Client: The target is ribonuclease Z from Robertkochia, possibly just one domain of it: MIIDSNESTTLITQESISLPTFRERLTEAYSKFKNDNIIVNLLAFTGISAGDLMELHELAMDHLNSGKSFVIVNDSVNYDEVNNDLVVVPTVKEAYDLIEMDEIARDLDA

The starting minibinder is: MSRRSRRRKRRRRRYLIRLFARRFRKAVQKILEKFREKHGDEGIEDEPLLKLKKLSQLFFRFIESLQ

Folding the sequences together gives this model.
Amino acid sequence: MIIDSNESTTLITQESISLPTFRERLTEAYSKFKNDNIIVNLLAFTGISAGDLMELHELAMDHLNSGKSFVIVNDSVNYDEVNNDLVVVPTVKEAYDLIEMDEIARDLDA
Amino acid sequence: MSRRSRRRKRRRRRYLIRLFARRFRKAVQKILEKFREKHGDEGIEDEPLLKLKKLSQLFFRFIESLQ
């Protein structure tokens, strides 16, 4: 797990391991980036299903409810099957673009 | 490029457009609410207009990336 924090966004890059193991590691490290927008780069996961991504659902919802963005990056999943609560995009660039839109919307509430 | 690969790219593009358009629409609605709240005053604040411009630039940059 590679953690790269910049300003208010943390990019987490994970090589292929089981998603339950990744969730556990992510939870253990969460205090380090809990106040940031989070991008989870899973491009190394080439056989992942939409059901597999549900492993991250609780953490993603908790983070979104705290007022920060949680974006998953993967380009092999079937997007039609992805749960509507999850935000999945195919590239890291699109993840940053989406977060920037979220930040604009959040600034309007302040 | 195969027929299957072309169909997968179309589905991906459709999904991404829906995802970004939903967020864009929600943000624009919030901007319009801010204008409505303040538009008993002829002096329009620059901040919401700047955010709308930035939001539009992001969305069009996203659309261009799908080409």
């Amino acid at each position: 797990m590679i953690i790269d924090s910049n300003e208010s966004t943390t990019l987490i890059t994970q090589e292929s391991i089981s998603l339950p193991t990744f969730r556990e590691r992510l939870t253990e490290a969460y205090s380090k980036f809990k106040n940031d927008n989070i991008i989870v780069n899973l491009l190394a996961f080439t056989g992942i299903s939409a059901g597999d991504l549900m492993e991250l659902h609780e953490l993603a919802m908790d983070h979104l409810n705290s007022g920060k963005s949680f974006v998953i990056v993967n380009d092999s999943v079937n997007y039609d099957e992805v749960n509507n609560d999850l935000v999945v995009v195919p590239t890291v660039k699109e993840a940053y673009d989406l977060i920037e839109m979220d930040e604009i919307a959040r600034d309007l509430d302040a | 490029m195969s027929r299957r690969s072309r169909r997968r790219k179309r589905r991906r593009r459709r999904y991404l457009i829906r995802l970004f358009a939903r967020r864009f629409r929600k943000a624009v609605q919030k901007i319009l609410e801010k204008f409505r709240e303040k538009h008993g005053d002829e002096g329009i604040e620059d901040e919401p207009l700047l955010k709308l411009k930035k939001l539009s630039q992001l969305f069009f940059r996203f659309i261009e990336s799908l080409q």

Consultant: All structures and effects here are computed predictions, and none is confirmed by experiment.

Client: The first design makes L58I in the binder's second helix, where Leu58 rests against the target's Glu100 and Met101. What happens?

Consultant: It is predicted to be helpful and becomes the parent sequence, the baseline for further mutations. Ile58 keeps those contacts and adds the target's Asp97. Branching closer to the backbone may fit this helical surface better.

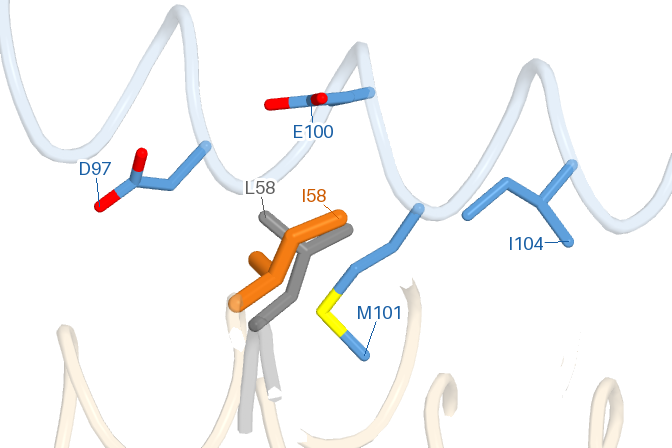
L58I beside Asp97, Glu100 and Met101, with the old side chain gray, the new one orange and target residues blue. The close-ups each come from a single predicted structure, whose polar contacts are dashed; only those that persist from model to model count as bonds in the text.

Client: What about L16W with F20H, in the first helix? Leu16 touches the target's Val89, Pro90 and Glu94, and Phe20 its Glu94, Asp97, Leu98 and Met101.

Consultant: The pair is predicted to be very damaging, leaving no reliable placement for the binder. Tryptophan may be too bulky, or histidine too polar, but their effects cannot be separated.

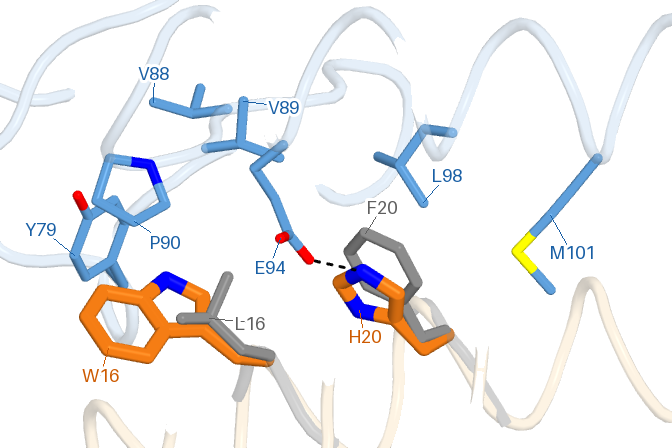
L16W and F20H near the target's Val89, Pro90, Glu94, Leu98 and Met101.

Client: And F24I with L55P? Both original residues touch the target's Met101, and Leu55 also meets its Ile104.

Consultant: This design is predicted to bind far worse, again without a trustworthy bound arrangement. Proline lacks the backbone NH needed for helical hydrogen bonding and may disrupt the second helix, though losing the Phe24 ring could contribute.

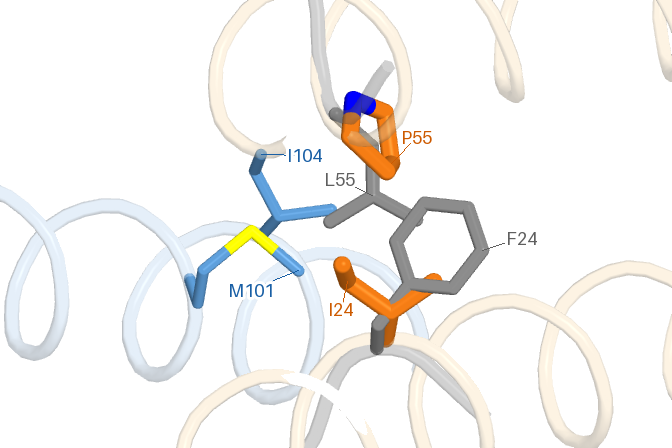
F24I and L55P with the target's Met101 and Ile104.

Client: Suppose F24L comes with R61Q. Phe24 lies against the target's Met101, while Arg61 forms salt bridges with its Asp97 and Glu100, near the like-charged Lys93.

Consultant: The predicted effect is negative. Leu24 still reaches Met101, but Gln61 makes no lasting contact. Lost charge pairing, a smaller hydrophobic side chain, or both could be responsible.

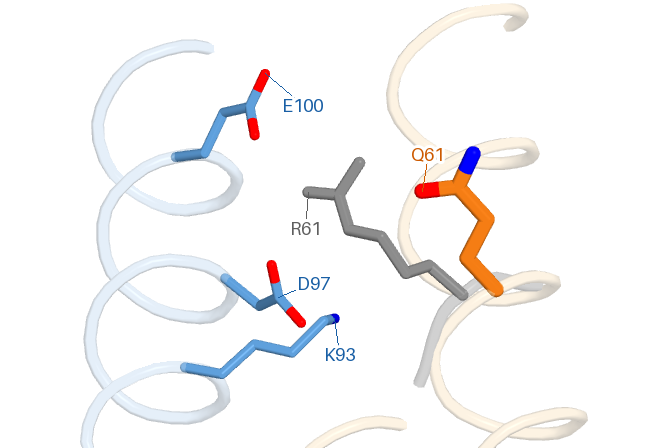
R61Q with the target's Lys93, Asp97 and Glu100.

Client: How about R12K and F20Y? Arg12 lies against the target's Tyr79 and Pro90, and Phe20 spans its Glu94, Asp97, Leu98 and Met101.

Consultant: Together they are predicted to strengthen binding, and both enter the parent sequence. Each keeps its contacts, and Tyr20 adds a hydrogen bond to Asp97, though Arg61 loses its bridge to the target's Glu100. A hydroxyl plausibly suits this acidic edge of a hydrophobic patch, but Lys12 may share the credit.

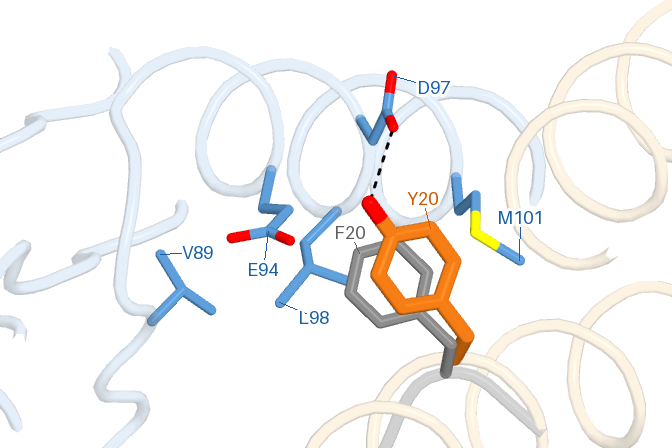
F20Y among the target's Glu94, Asp97, Leu98 and Met101.

Client: What do G43K and K54R do? Gly43 has no regular partner, while Lys54 touches the target's Ile104 and forms a salt bridge with its Glu100.

Consultant: They are predicted to be harmless, with no gain, so the parent sequence stays. Lys43 finds no partner either, and Arg54 reproduces lysine's contacts, suggesting that either positive side chain serves.

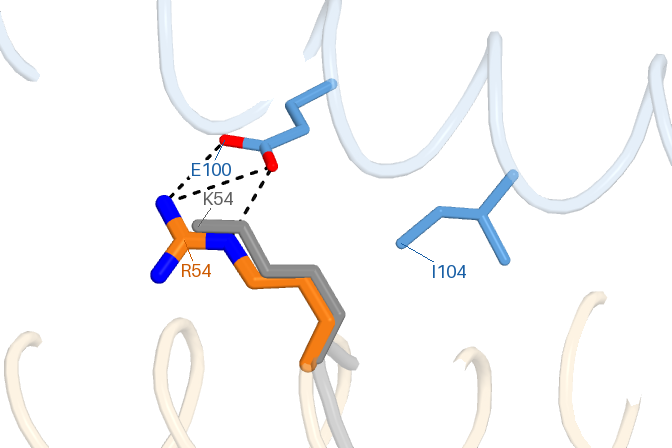
K54R beside the target's Glu100 and Ile104.

Client: What about L16A alone, where leucine meets the target's Val89, Pro90 and Glu94?

Consultant: That is predicted to be severely harmful, and the binder's position becomes uncertain. Alanine probably cannot fill the space against Val89 and Pro90, which points to Leu16 as a hydrophobic anchor.

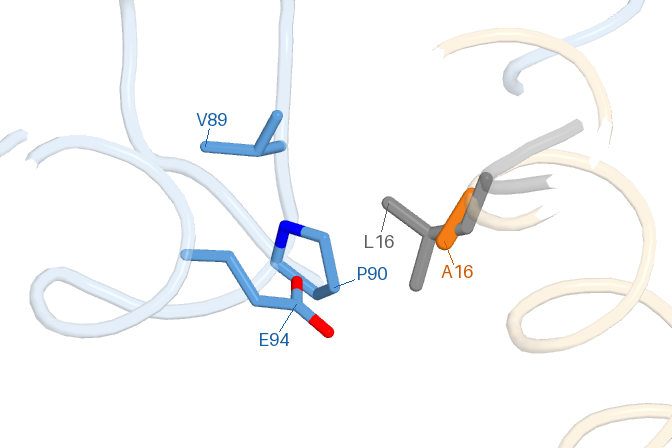
L16A facing the target's Val89, Pro90 and Glu94.

Client: And Y15F? Tyr15 touches the target's Tyr79 and Val88 and hydrogen-bonds to the Val88 backbone.

Consultant: It is predicted to weaken binding greatly. Phe15 retains both ring contacts but cannot make the hydrogen bond. Nearby interactions also disappear, including Leu16's contact with the target's Val89 and Arg11's salt bridge to its Asp80. The hydroxyl probably holds the first helix in register against the target's strand.

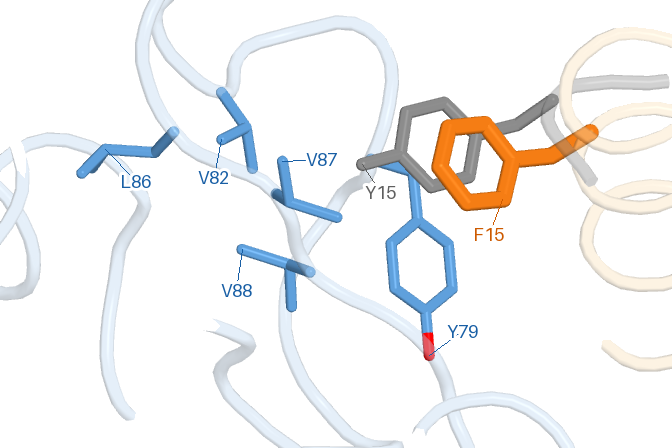
Y15F with the target's Tyr79, Val87 and Val88.

Client: Consider R11Q with P48L. Arg11 has that salt bridge to the target's Asp80, and Pro48 makes no consistent contact.

Consultant: The combination is predicted to be advantageous and joins the parent sequence. Gln11 hydrogen-bonds to the target's Asn78 and Asp80, Arg8 gains hydrogen bonds to the backbone of its Asp75 and Val77, and Leu48 grazes its Leu108. Glutamine may fit this polar stretch better, or removing proline may steady the second helix.

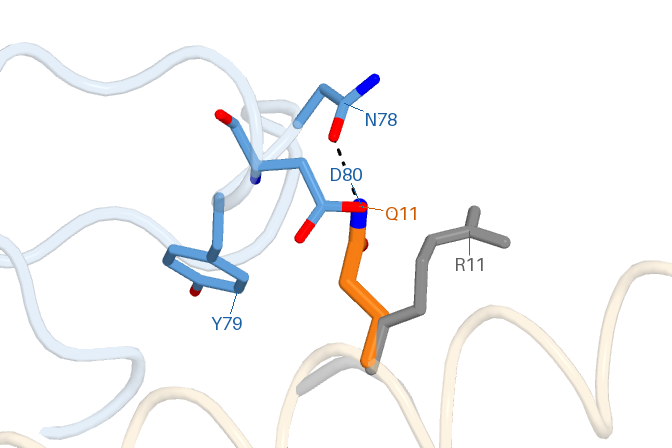
R11Q beside the target's Asn78, Tyr79 and Asp80.

Client: What of R8Y and R23H? Arg8 bonds to the backbone of the target's Asp75 and Val77. Arg23 touches its Leu98 and Met101 and forms a salt bridge with Asp102.

Consultant: They are predicted to be tolerated, without improvement, and are not kept. Tyr8 preserves the backbone bonds and leans on the target's Ser76, Val77 and Tyr79. His23 keeps Leu98 and Met101 but loses Asp102. The changes may offset each other, or both may matter little.

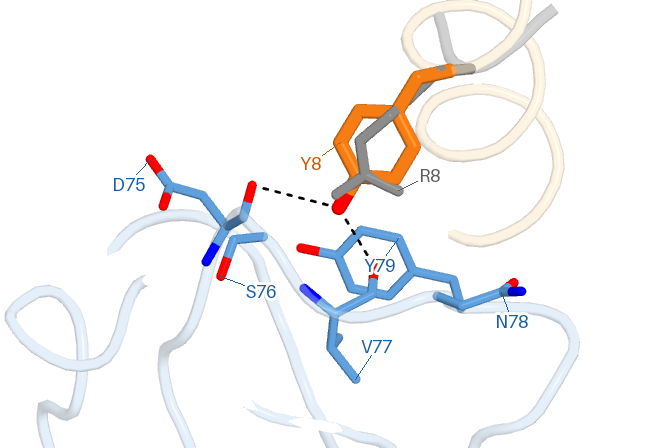
R8Y along the target's loop from Asp75 to Tyr79.

Client: How does L16F fare with I58M? Leu16 sits against the target's Val89, Pro90 and Glu94, and Ile58 against its Asp97, Glu100 and Met101.

Consultant: The predicted effect is strongly negative. Phe16 trades Glu94 for the target's Tyr79, Met58 loses Asp97, and Gln11 loses its hydrogen bonds. The larger ring may displace the first helix, although methionine could also be costly.

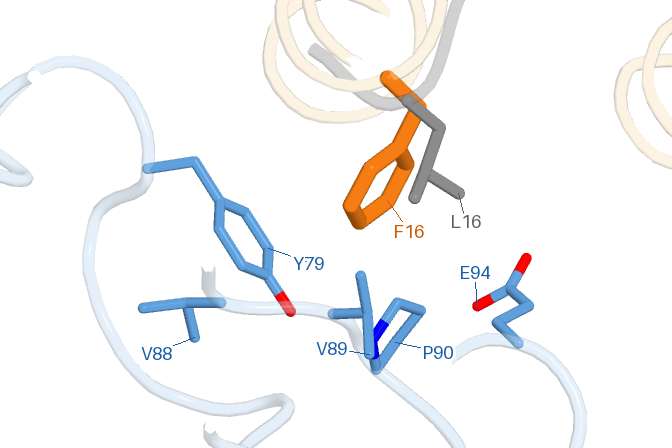
L16F near the target's Tyr79, Val89, Pro90 and Glu94.

Client: And Q29N with K54R? Gln29 has no stable target contact, and Lys54 now only brushes the target's Glu100 and Ile104.

Consultant: Predicted binding is essentially unchanged, so neither is adopted. Asn29 remains unengaged, while Arg54 sits closer against both residues and restores the Glu100 salt bridge. That bridge seems to add little, perhaps because water competes for these charges.

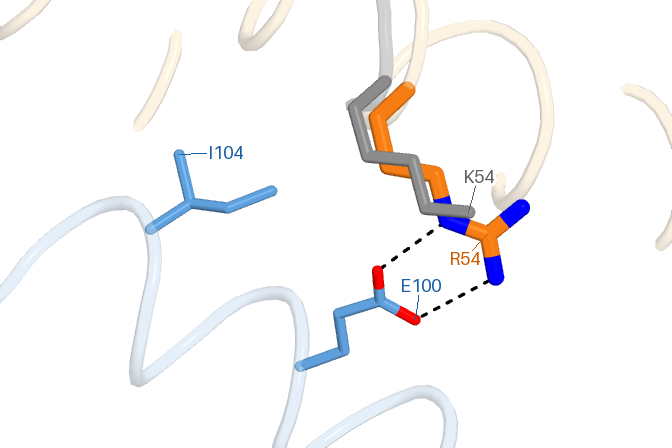
K54R with the target's Glu100 and Ile104.

Client: What happens with Q11Y and K34D? Gln11 hydrogen-bonds to the target's Asn78 and Asp80, and Lys34 lies along its Leu108.

Consultant: The design is predicted to bind worse. Tyr11 bonds to Asn78 and the backbone of the target's Tyr79 and Asp80, but Lys12 shifts off its Tyr79 and Pro90. Asp34 gives up Leu108 and only skims the target's Ala105. Tyrosine may crowd its neighbors, or a short, negative side chain may suit the acidic target helix poorly.

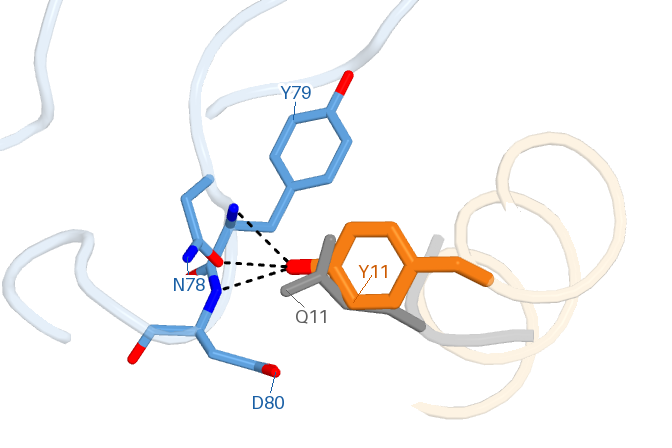
Q11Y beside the target's Asn78, Tyr79 and Asp80.

Client: What about Y15V with L16F? Tyr15 touches the target's Tyr79 and bonds to its Val88 backbone, while Leu16 meets its Val89, Pro90 and Glu94.

Consultant: They are predicted to be highly damaging. Val15 retains only Tyr79, Phe16 loses Glu94, and Tyr20 loses its hydrogen bond to the target's Asp97. This fits a need for the Tyr15 hydroxyl and a leucine-sized neighbor, without showing which matters more.

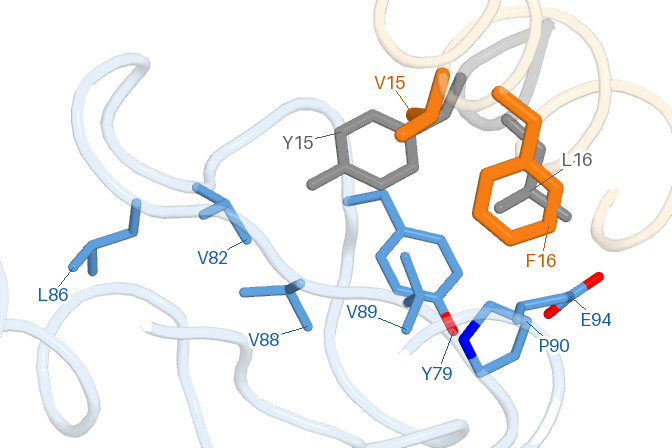
Y15V and L16F near the target's Tyr79, Val88, Val89 and Pro90.

Client: And L55F by itself? Leu55 currently touches the target's Met101.

Consultant: It is predicted to be harmful. Phe55 reaches the target's Ile104 and Ala105 as well, but Arg23 loses close contact with its Asp102, and Lys30 with Ala105. The ring may push the first helix aside, so touching more residues need not mean fitting better.

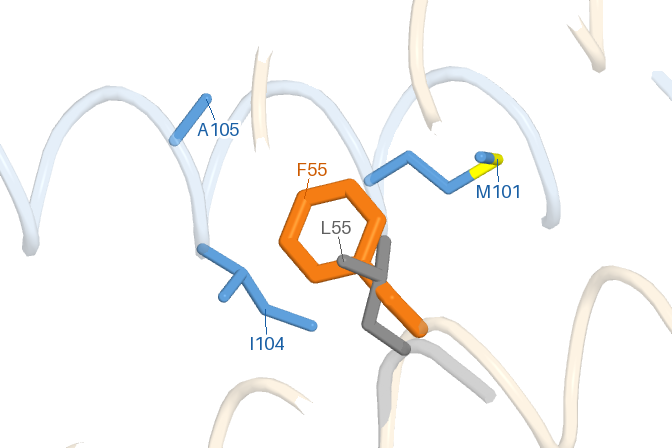
L55F against the target's Met101, Ile104 and Ala105.

Client: What does S5E do? Ser5, early in the first helix, has no persistent target contact.

Consultant: The predicted effect is neutral, and the parent sequence stands. Glu5 also stays clear of the target, probably too far away for its charge to matter.

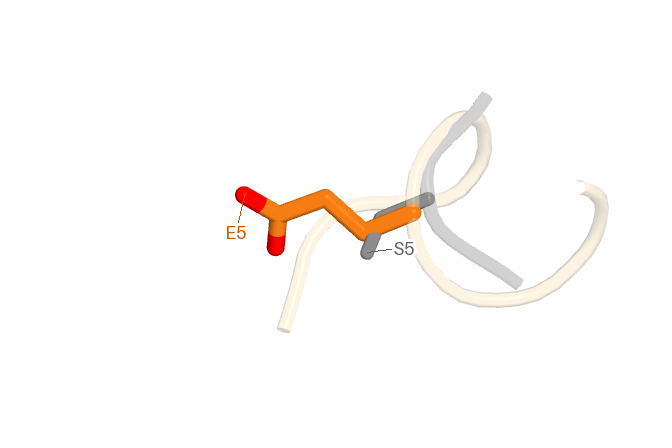
S5E, with no target residue near enough to be drawn.

Client: Suppose R23H is paired with K54R. Arg23 touches the target's Leu98 and Met101 and bridges to its Asp102, while Lys54 grazes its Glu100 and Ile104.

Consultant: The pair is predicted to be harmless but brings no benefit and is dropped. His23 keeps only Leu98 and Met101, and Arg54 bridges to Glu100. Since K54R makes little difference in other designs, the Asp102 salt bridge is probably dispensable.

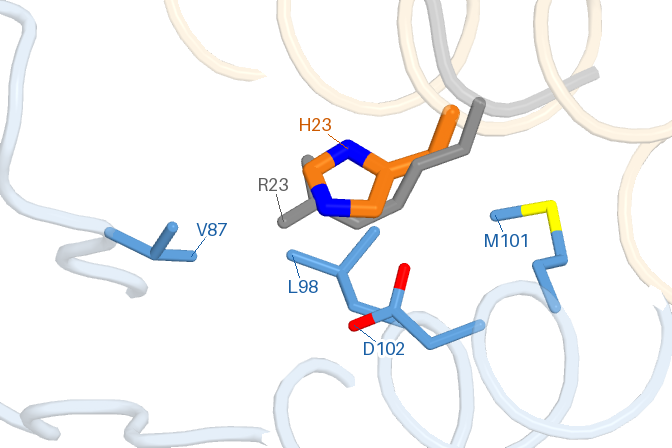
R23H among the target's Leu98, Met101 and Asp102.

Client: And F24M with K34Y? Phe24 rests on the target's Met101, and Lys34 on its Leu108.

Consultant: They are predicted to weaken binding. Tyr34 keeps Leu108, but Met24 hardly reaches Met101, and Leu55 loses that contact too. The Phe24 ring may support the packing around Met101, although the lost charge at position 34 could also matter.

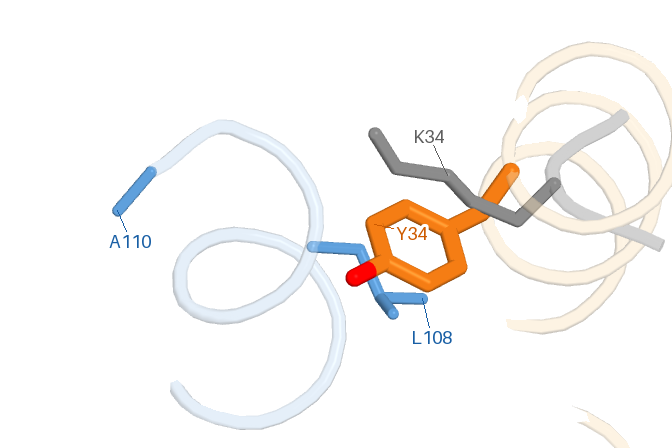
K34Y near the target's Leu108 and Ala110.

Client: Which design is best overall?

Consultant: The one carrying R11Q, R12K, F20Y, P48L and L58I, which is predicted to bind far better than the start, with a confidently modelled interface: MSRRSRRRKRQKRRYLIRLYARRFRKAVQKILEKFREKHGDEGIEDELLLKLKKLSQIFFRFIESLQ

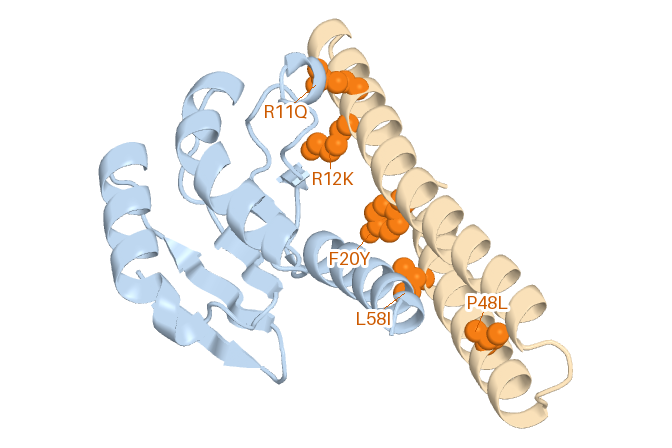
The final complex, with the target pale blue, the binder pale orange and side chains that differ from the start as orange spheres.

Client: What does this target want from a binder?

Consultant: The predictions most clearly favor Tyr15, with its hydroxyl bonded to the target's Val88 backbone, and Leu16, a medium-sized hydrophobic side chain against its Val89 and Pro90. Along the target's helix, they favor Ile58 beside Asp97, Glu100 and Met101, and Leu55 against Met101.

Support for other positions comes from paired mutations and is less certain. It points to Tyr20 touching the target's Leu98 and bonding to its Asp97, aromatic Phe24 on its Met101, and polar Gln11 at its Asn78 and Asp80. Long, positive side chains appear to suit binder positions 12, 34 and 61, while positions 5, 8, 23, 29, 43 and 54 tolerate the substitutions tried.

The predictions argue against removing the Tyr15 hydroxyl, shrinking Leu16 or putting phenylalanine at position 55. They also suggest avoiding aromatic bulk at position 16, proline within the second helix, and replacement of Phe24. On this acidic target, they favor a close hydrophobic fit with well-placed hydrogen bonds over simply adding salt bridges.